The binder covers an arginine-rich surface of a protein tyrosine phosphatase from Branchiibius, where helices and loops set a small hydrophobic patch among positive charges. All structures and binding outcomes here come from computation, not measurement.

Target: MSGILVVCTGNVCRSPYVERLLAAALPGVSVSSAGTMALVGDDIEPRVKAQLLERGVNAMGFASRQLQPALAEGADLVITASREHQRKVLRMAPRAMRRTFTLRELADALAADAPVHADGSGLAGVVARAVALRGRGPSRSDDECTVPDPYGRPGEVVAAMSAYVDETLPPIIRAIEVAGTAPSTGQQ

Starting binder: MKKMTADELVQWLYDYFDELVESGEADNETLFLEYLNADDLIREVRRRFPPEEEVEVDEEALKRKIRV

Folding the sequences together gives this model.
């Protein structure tokens, strides 16, 4: 299934969290996730699952899965939890280069309020806009592009993951919502 | 030699990598190495030049730097 693919290592903390938040915010968009070294078949990590439930987000029916080339090749947009994950995706699926971003990189690109020519509508248009704006935002270190990983770590790391995602998802959600409701041409 | 803005050069680097992918000539390991070379160049351009600054570009030299 095409749509958005979210990638982290284990597919139990970061990518399910982002997946389910995006799916809740964007009901017309298919969102899924996978792990580069997945804990295949596991549920969302209990503390992360509790956070989703506290936010009223559907956290049920999840099973982690291993990232495969076909998943990355088939996605319209790949969002990774780090540049390391991004490089792993591109090693198996170089054709996905223009549609693969770290969460931070994508947020920076879509937060930019600059006019660009971007072909397409809906999700394809958002991706084209993100490509046109890639690299124009702040210079980010690999650490700054890494969603904090709470797996096996204390509760403050779960909070750090949540805060990072809360900071980065809004411009992405907003861009996709606007593209899904905007007239096909004639804007402005 | 060609003149283009730094933004146009970054776009040219992305487009050239897309050409390498679409040619179908290289395996994924080669394409990944070429991606790393292109990414290094893109980062260097972004670090060195404001987006609207015109730069002189030797396209064939850049292709040689990218190709494995």
């Amino acid at each position: 299934m095409s749509g958005i693919l979210v990638v982290c290592t284990g597919n139990v903390c970061r990518s399910p969290y982002v997946e389910r938040l995006l799916a809740a915010a964007l009901p017309g968009v298919s969102v899924s996730s996978a792990g580069t070294m997945a804990l295949v078949g596991d549920d969302i990590e209990p503390r992360v699952k509790a956070q989703l439930l506290e936010r009223g987000v559907n956290a049920m029916g999840f099973a982690s899965r291993q990232l495969q080339p076909a998943l990355a090749e088939g996605a319209d947009l790949v969002i990774t939890a780090s540049r390391e994950h991004q490089r792993k995706v591109l090693r198996m699926a170089p054709r996905a280069m223009r549609r693969t971003f770290t969460l931070r990189e994508l947020a920076d690109a879509l937060a930019a309020d600059a006019p660009v020519h971007a072909d397409g509508s809906g999700l394809a248009g958002v991706v084209a806009r993100a490509v046109a704006l890639r690299g124009r935002g702040p210079s980010r270190s690999d650490d700054e592009c890494t969603v904090p990983d709470p797996y096996g770590r204390p509760g403050e790391v779960v909070a750090a993951m949540s805060a990072y995602v809360d900071e980065t998802l809004p411009p992405i959600i907003r861009a996709i919502e606007v593209a899904g409701t905007a007239p096909s041409t004639g804007q402005q | 030699m060609k003149k283009m803005t730094a933004d146009e050069l970054v776009q040219w680097l992305y487009d050239y990598f897309d050409e390498l992918v679409e040619s179908g000539e290289a395996d994924n390991e080669t394409l990944f190495l070429e991606y790393l070379n292109a990414d290094d160049l893109i980062r260097e351009v972004r670090r060195r030049f404001p987006p609207e600054e015109e730069v002189e570009v030797d396209e064939e030299a850049l292709k040689r730097k990218i190709r494995v």

The binder has 68 residues, so any higher residue number belongs to the target.

What happens when binder Asp18, which lies against target Arg98 and forms a salt bridge with it, changes to Met?

Result: The modelled interface deteriorates, and no reliable pose emerges. Removing an acid beside an arginine is the likely cause.

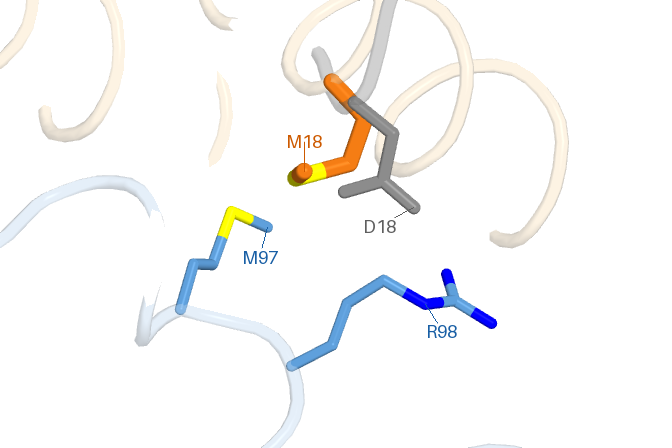
Asp18 to Met near Met97 and Arg98, with the old side chain gray, the new one orange and target residues blue. Throughout, dashed lines are the polar contacts of just the one model drawn; a bond that most other predictions lack is treated as absent in the text.

What about Asp18 to Glu, Arg46 to Gln and Pro50 to Ala? Arg46, on the second helix, hydrogen-bonds to the target's Arg134 backbone and rests against Gly135 and the like-charged Arg136. Pro50, in a loop, has no lasting contact.

Result: The predicted effect is positive, and this becomes the running best. The pose shifts: Glu18 lies against Met97 and Arg98, Gln46 meets Ser139, and binder Gln11 gains hydrogen bonds, although several salt bridges disappear. Reduced repulsion may help, but the replacements cannot be credited separately.

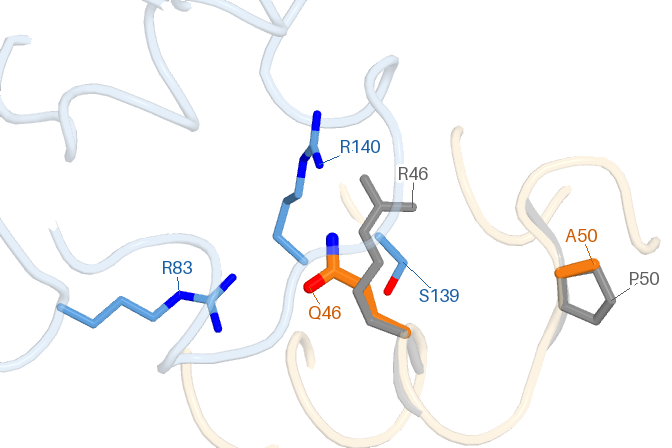
Arg46 to Gln and Pro50 to Ala, overlaid on the new pose, with Arg83, Ser139 and Arg140.

How does Phe17 to Tyr fare, at a first-helix position touching target Met97?

Result: It is predicted to stabilize the complex and is carried forward. The ring stays against Met97 while the added hydroxyl can reach the Pro94 backbone. That new hydrogen bond probably explains the gain.

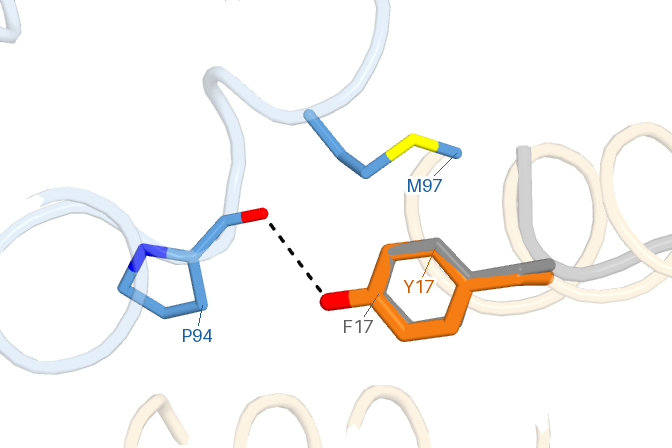
Phe17 to Tyr beside Pro94 and Met97.

Suppose we combine Tyr17 to Phe, Val21 to Ile and Gln46 to Ser? Tyr17 holds Pro94 and Met97, Val21 touches Arg95 and bonds to it through its backbone, and Gln46 grazes Ser139.

Result: The modelled interface deteriorates sharply. Phe17 and Ile21 keep their packing but lose their hydrogen bonds, and Ser46 only brushes Gly135. The previous round suggests that the missing hydroxyl contributes.

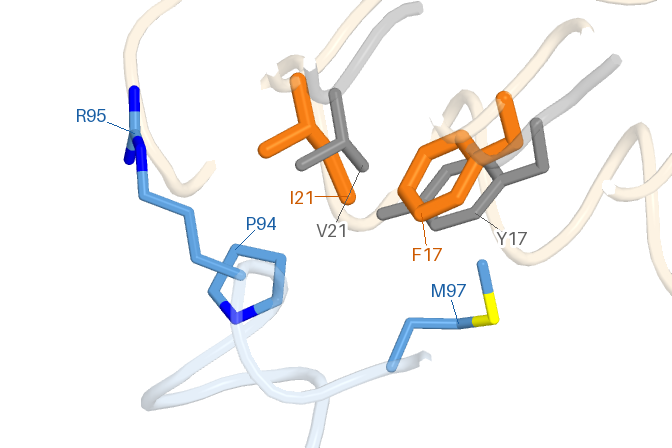
Tyr17 to Phe and Val21 to Ile with Pro94, Arg95 and Met97.

What follows from Tyr14 to Arg, Leu36 to Ile and Asp39 to Gly? Tyr14 rests on target Met97 and Arg134, Leu36 lies against Arg87, and Asp39 just reaches Arg87.

Result: The set is predicted to be severely damaging, with no dependable pose. An arginine among arginines could repel, and glycine could weaken the helix.

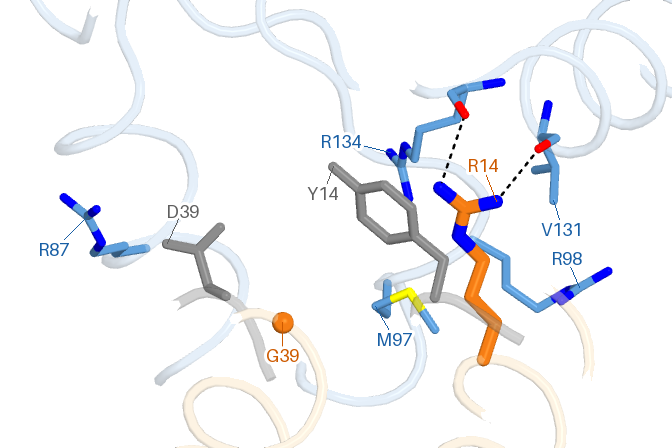
Tyr14 to Arg and Asp39 to Gly among Arg87, Met97, Arg98, Val131 and Arg134.

Now take Asp7 to Val, Glu18 to Asp and Ala26 to Asn. The old residues meet target Arg136, Arg98 and, through a backbone hydrogen bond, Arg95, respectively. What do you expect?

Result: The round is computed to be strongly unfavorable, and the binder cannot be placed with confidence. Losing an acid near Arg136 may matter, though no contacts are available to test this.

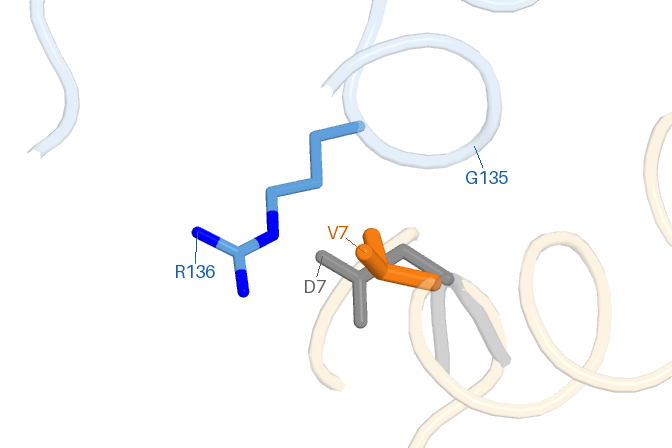
Asp7 to Val, overlaid on the earlier pose, near Gly135 and Arg136.

Where do Val10 to Ala, Gln11 to Glu and Glu34 to Tyr lead? Val10 touches target Gly135, Gln11 hydrogen-bonds to the Val131 and Gly135 backbones, and Glu34 has no steady partner.

Result: The modelled interface improves, making this the running best. In a shifted pose, Glu11 and binder Asp15 both form salt bridges with Arg98, and Tyr14 gains packing against Arg98 and Val131. Ala10 and Tyr34 make no lasting contact. Better charge pairing is a plausible reason, though Glu11 is not tested alone.

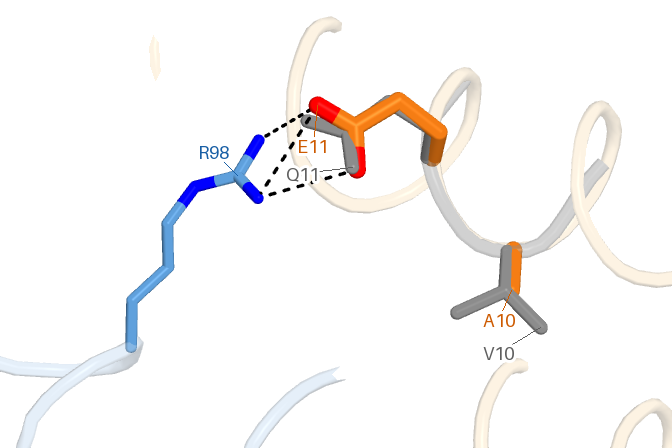
Gln11 to Glu and Val10 to Ala, overlaid on the new pose, with Arg98.

What would Tyr35 to Phe, Gln46 to Arg and Pro51 to Gly do? Tyr35 covers target Leu90 and Met97. Gln46 now hydrogen-bonds to the Ala132 and Gly135 backbones and to Arg136, which Pro51 also touches.

Result: They are predicted to destabilize the complex greatly. Phe35 keeps the same partners, but Gly51 loses contact. Arg46 finds backbone bonds to Val131 and Arg134 while bringing positive charge close to Arg136, a possible penalty.

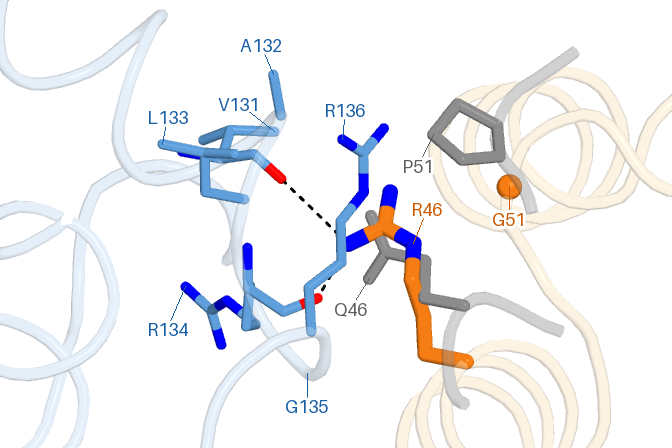
Gln46 to Arg and Pro51 to Gly beside the target stretch from Val131 to Arg136.

Consider Arg43 to Gly. This second-helix arginine forms a salt bridge with target Glu105, lies against Arg134, and sits near the positive charges of both Arg134 and Arg83. Which way does it go?

Result: The replacement is predicted to be tolerated, with essentially no change, and is not kept. Gly43 has no steady contact, so lost attraction and relieved repulsion may cancel.

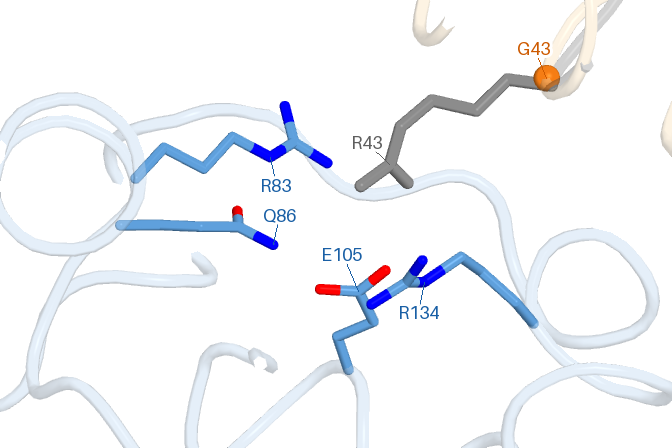
Arg43 to Gly with Arg83, Gln86, Glu105 and Arg134.

How about Asp7 to Ile, Asp15 to Ser and Glu22 to Ala? These first-helix acids form salt bridges with target Arg136, Arg98 and Arg95, respectively.

Result: The predicted effect is strongly negative. Ile7 still touches Arg136, Ser15 grazes Arg98, and Ala22 loses contact. A new bridge from binder Glu52 to Arg136 apparently cannot make up for the lost charges.

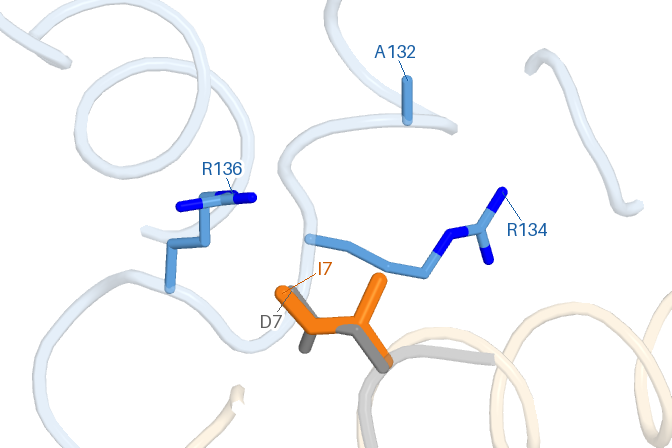
Asp7 to Ile, overlaid on the new pose, with Ala132, Arg134 and Arg136.

What comes of Val21 to Ile, Glu29 to Lys and Asp39 to Leu? Val21 now touches target Pro94, Glu29 pairs with Arg91, and Asp39 lies against Met97.

Result: The modelled interface deteriorates badly, leaving no trustworthy pose. Reversing the charge opposite Arg91 is a natural suspect, although the bulkier side chains could also interfere.

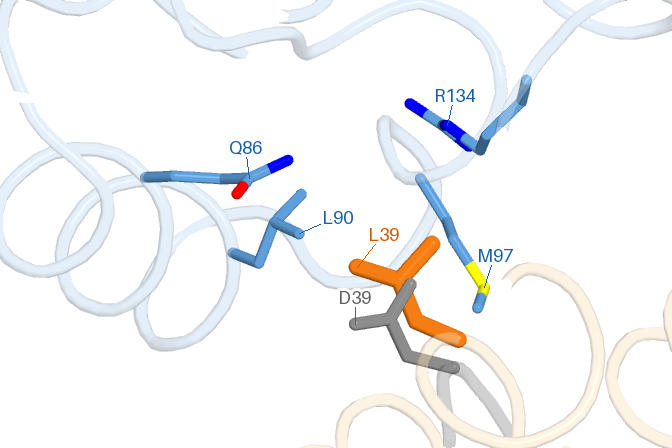
Asp39 to Leu near Gln86, Leu90, Met97 and Arg134.

And if we make Tyr17 to Phe, Tyr35 to Phe and Gln46 to Arg? The tyrosines cover target Pro94, Leu90 and Met97, while Gln46 grips the stretch around Gly135.

Result: This is computed to be highly unfavorable. Phe35 keeps its packing, Phe17 loses both its bond and its packing to Pro94, and Arg46 again approaches Arg136. The lost bond and the repulsion may both count.

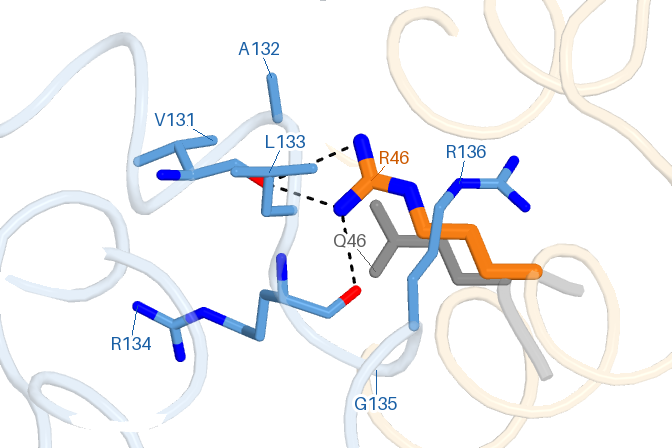
Gln46 to Arg beside target residues Val131 through Arg136.

What do you predict for Glu11 to Gly, Phe32 to Val and Phe49 to Ile? Glu11 pairs with target Arg98, Phe32 lies across Arg87 and Arg91, and the Phe49 backbone bonds to Arg136.

Result: The trio is predicted to be very damaging. The pose moves, Gly11 and Ile49 lose contact, and Val32 touches Leu90 instead. Binder Tyr14 leaves Met97 and Arg98, suggesting that the disruption spreads.

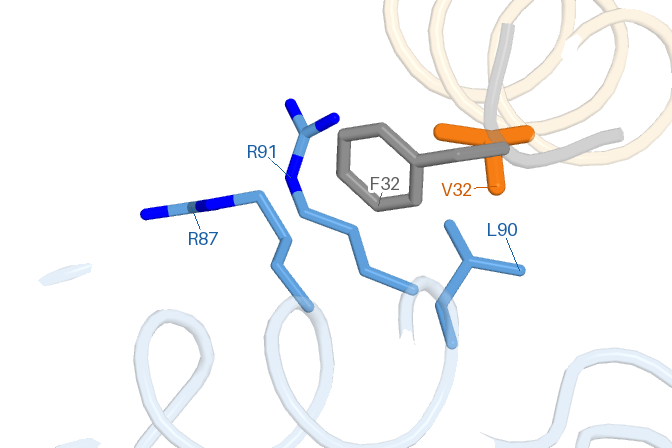
Phe32 to Val with Arg87, Leu90 and Arg91.

What happens with Tyr17 to Val, Ile42 to Val and Phe49 to Gln? Tyr17 holds target Pro94 and Met97, Ile42 grazes Met97, and Phe49 bonds to Arg136.

Result: These are predicted to destabilize the complex substantially. Val17 keeps only Met97, the other two have no steady contact, and the shifted binder loses the bridge from Glu11 to Arg98. Valine probably lacks both the reach and the hydroxyl needed at position 17.

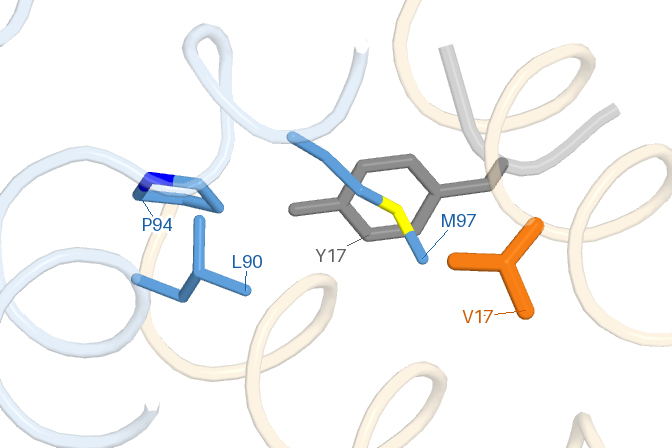
Tyr17 to Val with Leu90, Pro94 and Met97.

How do Tyr35 to Met, Gln46 to Glu and Pro51 to Asp compare? Tyr35 covers target Leu90 and Met97, Gln46 bonds to the backbone around Gly135, and Pro51 touches Arg136.

Result: The predicted effect is heavily negative, with no credible pose. Acids might seem suited to Arg136, but glutamate cannot donate glutamine's side-chain hydrogen bonds, and methionine lacks the ring. Either could contribute.

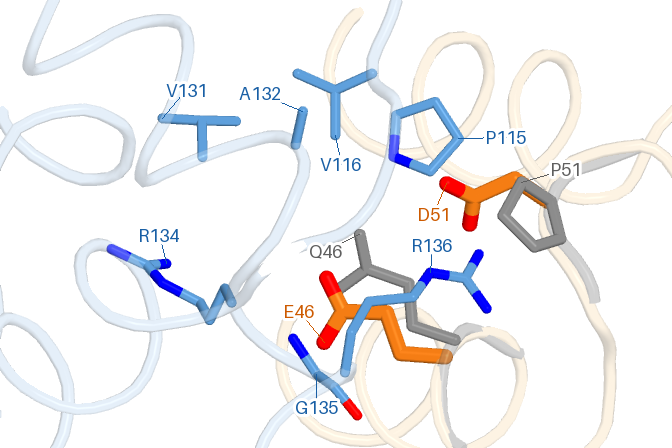
Gln46 to Glu and Pro51 to Asp, overlaid on the earlier pose, near Val131, Ala132, Arg134, Gly135 and Arg136.

The overall best comes from round seven and carries Ala10, Glu11, Tyr17, Glu18, Tyr34, Gln46 and Ala50. Its modelled interface is confident and greatly improved over the start.

Final binder: MKKMTADELAEWLYDYYEELVESGEADNETLFLYYLNADDLIREVQRRFAPEEEVEVDEEALKRKIRV

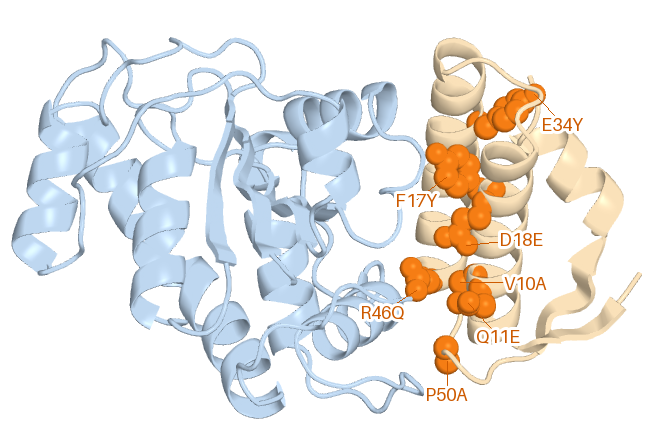
The final complex, with the target pale blue, the binder pale orange and changed side chains as orange spheres.

So what does this target want? The predictions favor acids facing its arginines: binder positions 11, 15 and 18 at Arg98, 7 at Arg136, 22 at Arg95 and 29 at Arg91. They favor aromatic rings at 14, 17, 32 and 35, covering Leu90, Pro94, Met97 and nearby arginines, with Tyr17 and its hydroxyl the best-supported gain. Neutral Gln46 appears suited to the backbone around Gly135, while Arg43 seems dispensable. Most of this evidence comes from combined replacements, but it argues against stripping the acids, shrinking the rings, adding positive charge or placing a charge of either sign at position 46.